Designing a minibinder against a Flavobacterium thioredoxin family protein

A tryptophan on a strand of the target is the landmark of this site, which runs from there across hydrophobic helix surfaces to basic and acidic side chains at the rim. The target is a thioredoxin family protein from Flavobacterium, possibly a single domain of it, and the binder is a helical miniprotein of 69 residues. Structures and binding effects are all computed, with no experimental measurement behind them.

Target sequence: MKTIIAQSLLKSIPYSEYRKRITELLLQNKSTGNEQSDDLLQYSKLNDTRMNRLDKTIRIEEKVLKSFNSLKKKYYWLVISESWCGDAAQLIPVFNKIANESESIELRLIFRDENEALMNLFLTNGSKSIPKIIILEKETMQLKGSWGLDPRAQ

Starting binder: DDEEDDELFQRVVNLLLDFDFFGENEEEYRRALREFARYRRRRGDSSDDDDIPRAFLFIYQAIRDDLED

Computed backbone of the complex, before any changes:
Amino acid sequence: MKTIIAQSLLKSIPYSEYRKRITELLLQNKSTGNEQSDDLLQYSKLNDTRMNRLDKTIRIEEKVLKSFNSLKKKYYWLVISESWCGDAAQLIPVFNKIANESESIELRLIFRDENEALMNLFLTNGSKSIPKIIILEKETMQLKGSWGLDPRAQ
Amino acid sequence: DDEEDDELFQRVVNLLLDFDFFGENEEEYRRALREFARYRRRRGDSSDDDDIPRAFLFIYQAIRDDLED
């Protein structure tokens, strides 16, 4: 488990590179991931627009930032995602705003279909559900927890 | 319209990240869930209404021992 997570962190990218890869693929009429379809492309286009809008409009209140800046430990927030995932497009810009304004939080992104070993460690009820959020303490690499959508809760 | 949606989303996000809330006030958390569900419906999203708020609760739970303790 620790080896796969550590290798995944080495392959992970910051938010700016995550957005750049998505935008470059959209210029080629592609979405991220192994499957290419008109539906996934359309979702990826809508999501890119949504993330652009959220980048401009999200404001994190000072009280909230004080909580994150009071943390004594440092953390990775490792997020497994794909460009076509609407919930990821809503969450990740929020996480980016927090990470940019906190010394304690480092946001890292990784694509699901390029990283099956990591995805298989963090299945949600046997499903490769995304977005998947994995929180690690940096100094120890201790897994603090993971969360993903539960498709059976719908 | 879009500006109203942006403002609603920001209020909901900041409510859900107000970690003083989670220790003492489950009713405020449930109100945030209802506001987020309303936001999602106005945008036409039909996914699980509380999936994203649960992500914020998870973040709190993952770091709560480092908050003030």

The landmark is target W147, touched by the binder's third helix. All mutations are in the binder, and each mutant is compared with the reference, the best design up to that point.

Q: What does D66N do? D66, on the third helix, lies against target L71, K72, K73 and Y75, hydrogen bonding to the backbone of both lysines and to Y75.

A: It is predicted to weaken binding greatly, and no reliable pose emerges. Asparagine is similar in size but neutral, so this lysine-bearing loop probably prefers a charged hydrogen-bond acceptor. The starting design remains the reference.

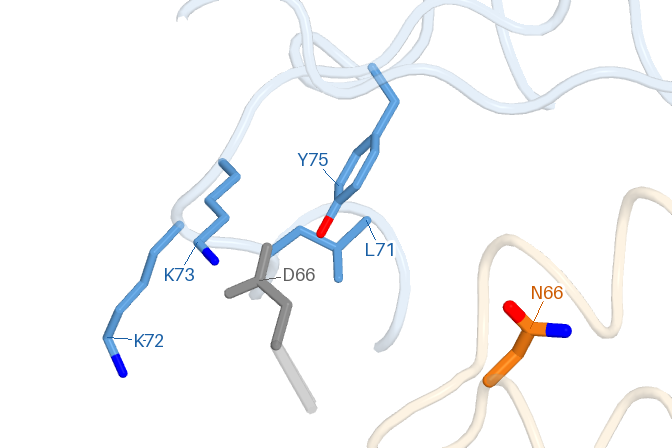
D66N laid onto the reference pose near target L71, K72, K73 and Y75, with the old side chain gray, the new one orange and target residues blue. The close-ups each come from a single predicted structure, whose polar contacts are dashed; some don't hold up in repeat predictions, and the text doesn't count them.

Q: And D66G, at the same contact with the target loop?

A: The complex is predicted to be strongly destabilized, with no dependable pose, and the mutant is dropped. Glycine has no side chain to make those hydrogen bonds and may also loosen the helix.

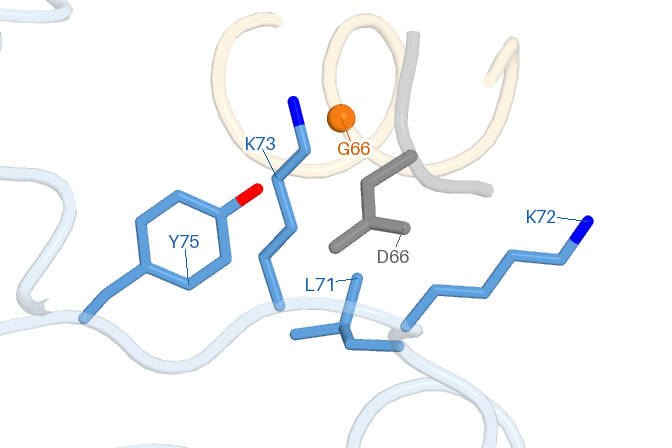
D66G beside target L71, K72, K73 and Y75.

Q: How does D51E fare? D51, early in the third helix, touches target L149 and sits near the like charge of target D87.

A: Predicted binding is essentially unchanged, so the reference stays. E51 keeps L149 and clears D87, while binder D66 loses its packing against target Y75. Either acid seems to fit.

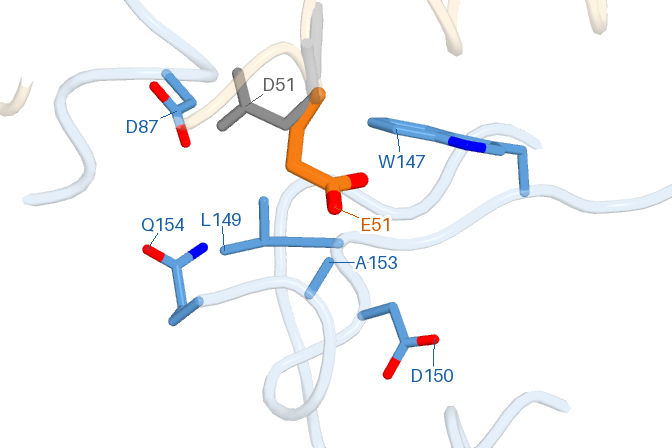
D51E with target D87, W147 and L149 among its neighbors.

Q: What follows from F9G? The F9 ring, on the first helix, rests against target L54, I58, Q90 and V94.

A: A large destabilization of the complex is predicted, and the binder cannot be placed with confidence. Glycine likely leaves a gap and makes the helix more flexible. F9 is retained.

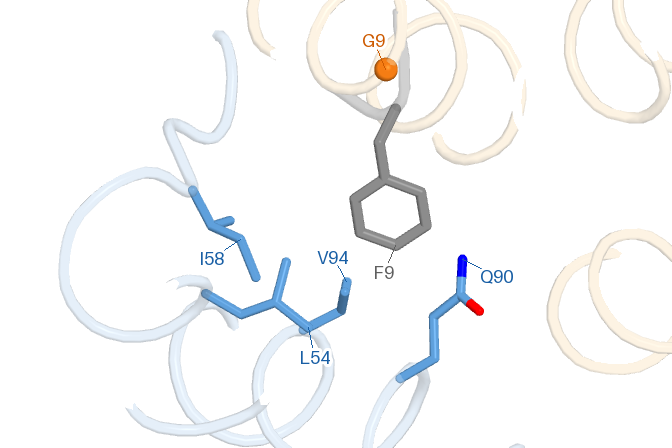
F9G facing target L54, I58, Q90 and V94.

Q: What about I59K+D66Q? I59 meets the aromatic target residues F68, W77 and F95, and D66 bonds to the loop.

A: This pair is predicted to weaken binding sharply, gives no trustworthy pose and is discarded. Burying a lysine and neutralizing position 66 could each be costly, but their effects cannot be separated.

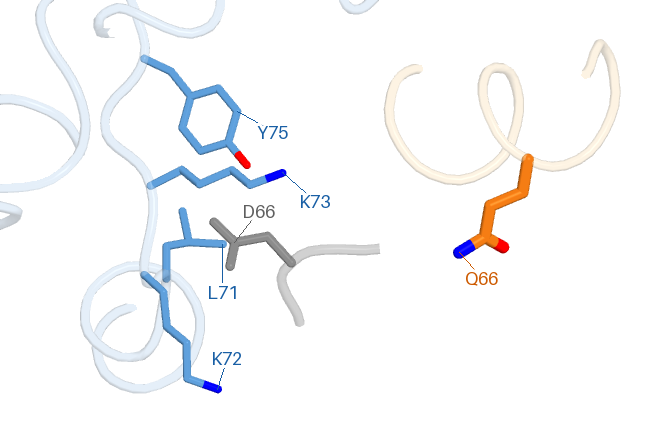
D66Q laid onto the reference pose by target L71, K72, K73 and Y75.

Q: How does E3I+D6Q+I52L compare? E3 grazes target R53, D6 forms a salt bridge with R53 and touches target T57, and I52 contacts target Q90 and L91.

A: It is predicted to destabilize the complex severely, leaving the pose uncertain and the reference in place. Removing acids near R53 may matter, as may the different branching of leucine.

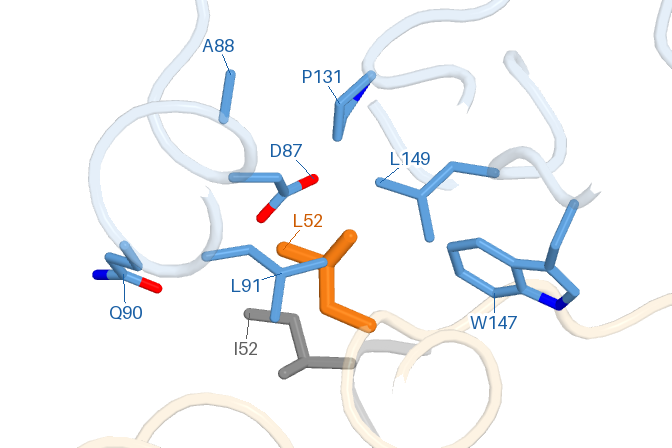
I52L amid target residues including Q90, L91 and W147.

Q: What happens with F9H+N14F+D66Q? F9 and D66 make the contacts already described, and N14 hydrogen bonds to the backbone of target R59 and E61.

A: Binding is predicted to be much weaker, with no credible pose, so none of these is kept. The mutant makes a hydrophobic contact more polar, removes a hydrogen-bonding amide and neutralizes position 66, and any of these could be responsible.

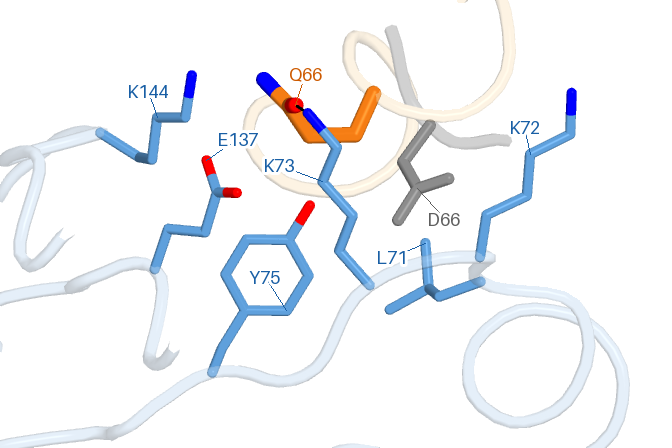
D66Q near target L71, K72, K73, Y75, E137 and K144.

Q: What is the effect of L15A? L15, on the first helix, makes no consistent contact with the target.

A: It is predicted to stabilize the complex greatly, and this mutant becomes the reference. A15 makes no steady contact either, but binder F21 now meets target S67 and F68, and binder D18 approaches the like charge of target E61. Binder D2 and N14 lose backbone hydrogen bonds to target R53 and R59, and binder D6 leaves target T57. These shifts do not clearly explain the gain; the smaller side chain may let the helices settle differently.

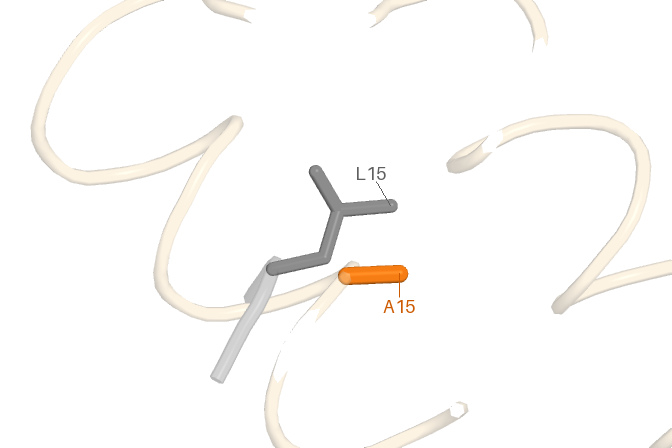
L15A, with no target residue close enough to be drawn.

Q: What does D18I do? On the first helix, D18 now forms a salt bridge with target K63 while lying close to E61.

A: No real change in binding is predicted, and D18 stays in the reference. I18 packs against target E61, K63 and V64, and binder N14 gains backbone hydrogen bonds to target R59 and E61. New packing and relief of repulsion plausibly offset the lost salt bridge.

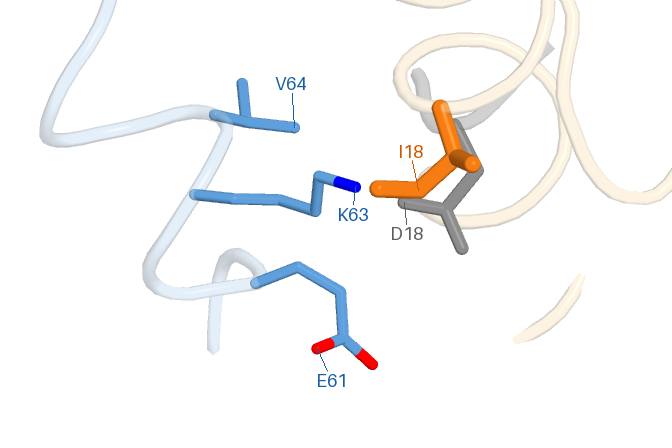
D18I next to target E61, K63 and V64.

Q: And S46D? S46 lies in a binder loop without a lasting target contact.

A: The complex is predicted to be about as stable as before, and the mutation is not adopted. D46 only brushes target Q154, probably too peripheral a contact to matter.

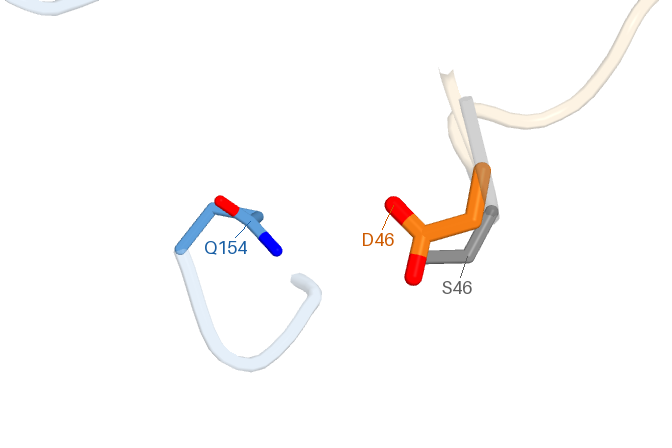
S46D near target Q154.

Q: What comes of I63A? I63, on the third helix, sits against target F68, L71 and Y75.

A: Predicted binding weakens markedly, so I63 stays. Alanine reaches only F68, and binder A62 and D66 lose packing against target I135 and K73. A methyl group seems too small for this hydrophobic hollow.

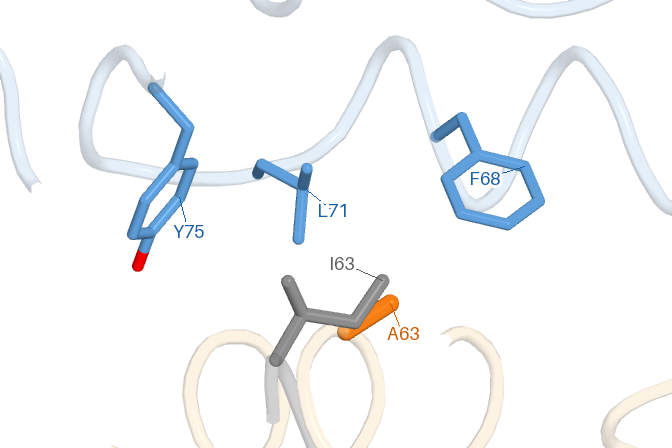
I63A with target F68, L71 and Y75.

Q: How does F21A+A55R+I59F fare? F21 touches target S67 and F68, A55 touches target L91 and W147, and I59 touches target F68, W77 and F95.

A: The prediction is a heavily destabilized complex with no settled pose, and the mutant is set aside. Arginine and phenylalanine may crowd the center while alanine gives up packing, though no single cause is isolated.

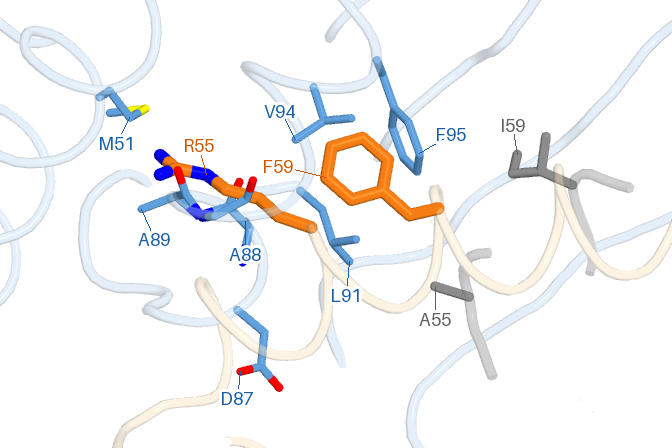
I59F and A55R laid onto the reference pose near target residues including Q90, L91, V94 and F95.

Q: What about F36P+I63W? F36, on the second helix, skims target Q90, while I63 occupies the hollow by target F68, L71 and Y75.

A: Together they are predicted to weaken binding drastically, without a convincing pose, and the reference stands. Proline could break the helix, and tryptophan could overfill the hollow.

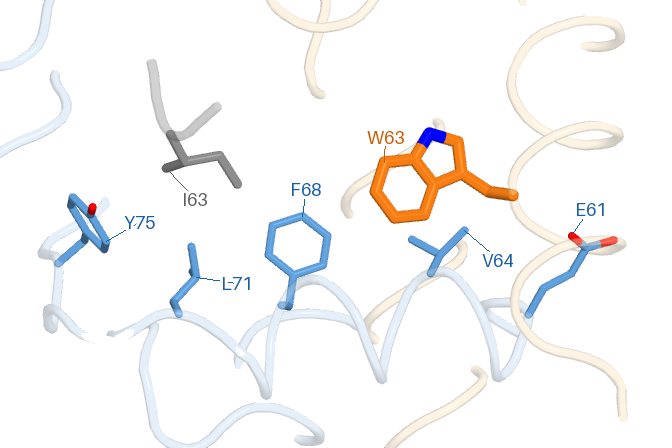
I63W laid onto the reference pose by target E61, V64, F68, L71 and Y75.

Q: What does F56T change? F56, on the third helix, lies on target L91 and V94.

A: It is predicted to destabilize the complex substantially and is not kept. T56 holds no steady target contact, and binder F9 loses target I58. Threonine is probably too short and polar for this surface.

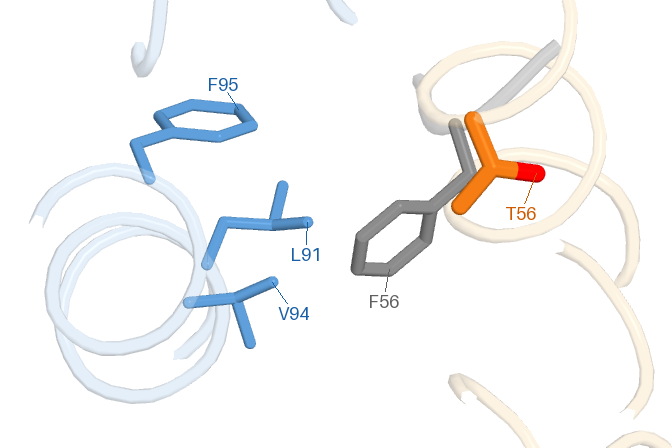
F56T opposite target L91, V94 and F95.

Q: How does F9L+D18I+F19L compare? F9 contacts target L54, I58, Q90 and V94, D18 pairs with target K63, and F19 now has no regular target partner.

A: The combination is predicted to strengthen binding and becomes the reference. L9 keeps only Q90, I18 meets target E61 and K63, and L19 stays off the interface. Binder D5 gains a salt bridge to target R50 and a hydrogen bond to Q90, and binder E3 replaces D2 against target R53. D18I alone was neutral, so the leucines or the combination may help the first helix reseat, but neither leucine can be credited individually.

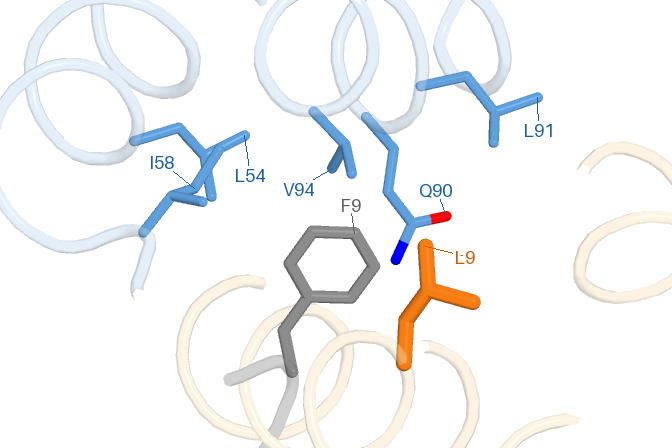
F9L among target L54, I58, Q90, L91 and V94.

Q: What follows from D49P+I52V? Near the start of the third helix, D49 barely reaches target A153, and I52 contacts target L91.

A: Stabilization of the complex is predicted, and both mutations are carried forward. P49 has no steady contact, and V52 keeps L91. Binder N14 and D51 gain packing on target I60 and L149, while binder D5 and D6 lose hydrogen bonds to target Q90. Proline may suit the helix's first turn, or valine may fit more neatly; the contacts do not settle which.

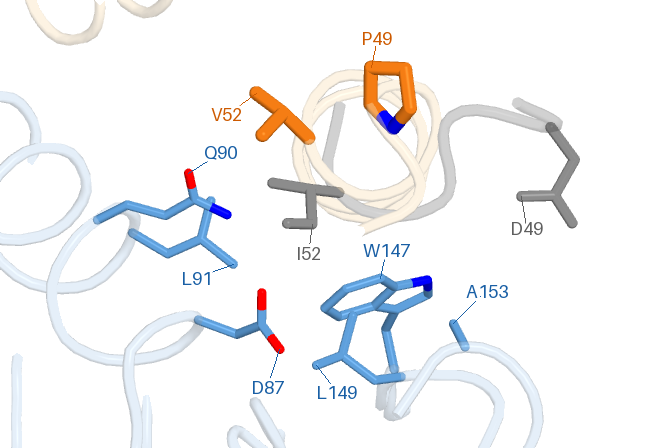
I52V and D49P near target D87, Q90, L91, W147, L149 and A153.

The best design overall carries F9L+L15A+D18I+F19L+D49P+I52V. It has a confidently modelled interface and is predicted to bind far more strongly than the starting design.

Final binder: DDEEDDELLQRVVNALLILDFFGENEEEYRRALREFARYRRRRGDSSDPDDVPRAFLFIYQAIRDDLED

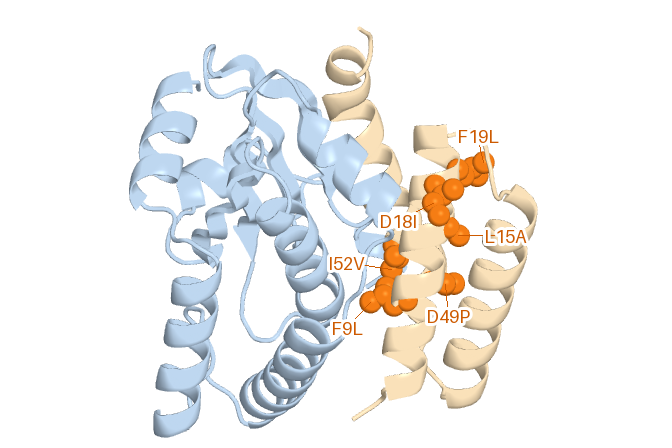
The final complex, with the target pale blue, the binder pale orange and the side chains that differ from the start as orange spheres.

The predictions favor a binder anchored by its third helix: aspartate at 66 for the target's K72, K73 and Y75, a hydrophobic side chain like isoleucine at 63 for target L71 and Y75, and a large nonpolar one like phenylalanine at 56 for target L91 and V94. Binder A55, F58 and I59 cover the surface from target W147 to F68, though none is tested alone. On the first helix, the favored design has acids facing target R50 and R53, N14 bonding to the target backbone, leucine at 9 and a small residue at 15. Position 18 accepts aspartate or isoleucine, and positions 46 and 51 tolerate the acids tried.

The predictions disfavor neutralizing D66, shrinking F56 or I63, and placing glycine at 9. Less certainly, since the evidence comes from combined mutations, they also argue against charged or bulkier residues at 55 and 59, tryptophan at 63 and proline within the second helix.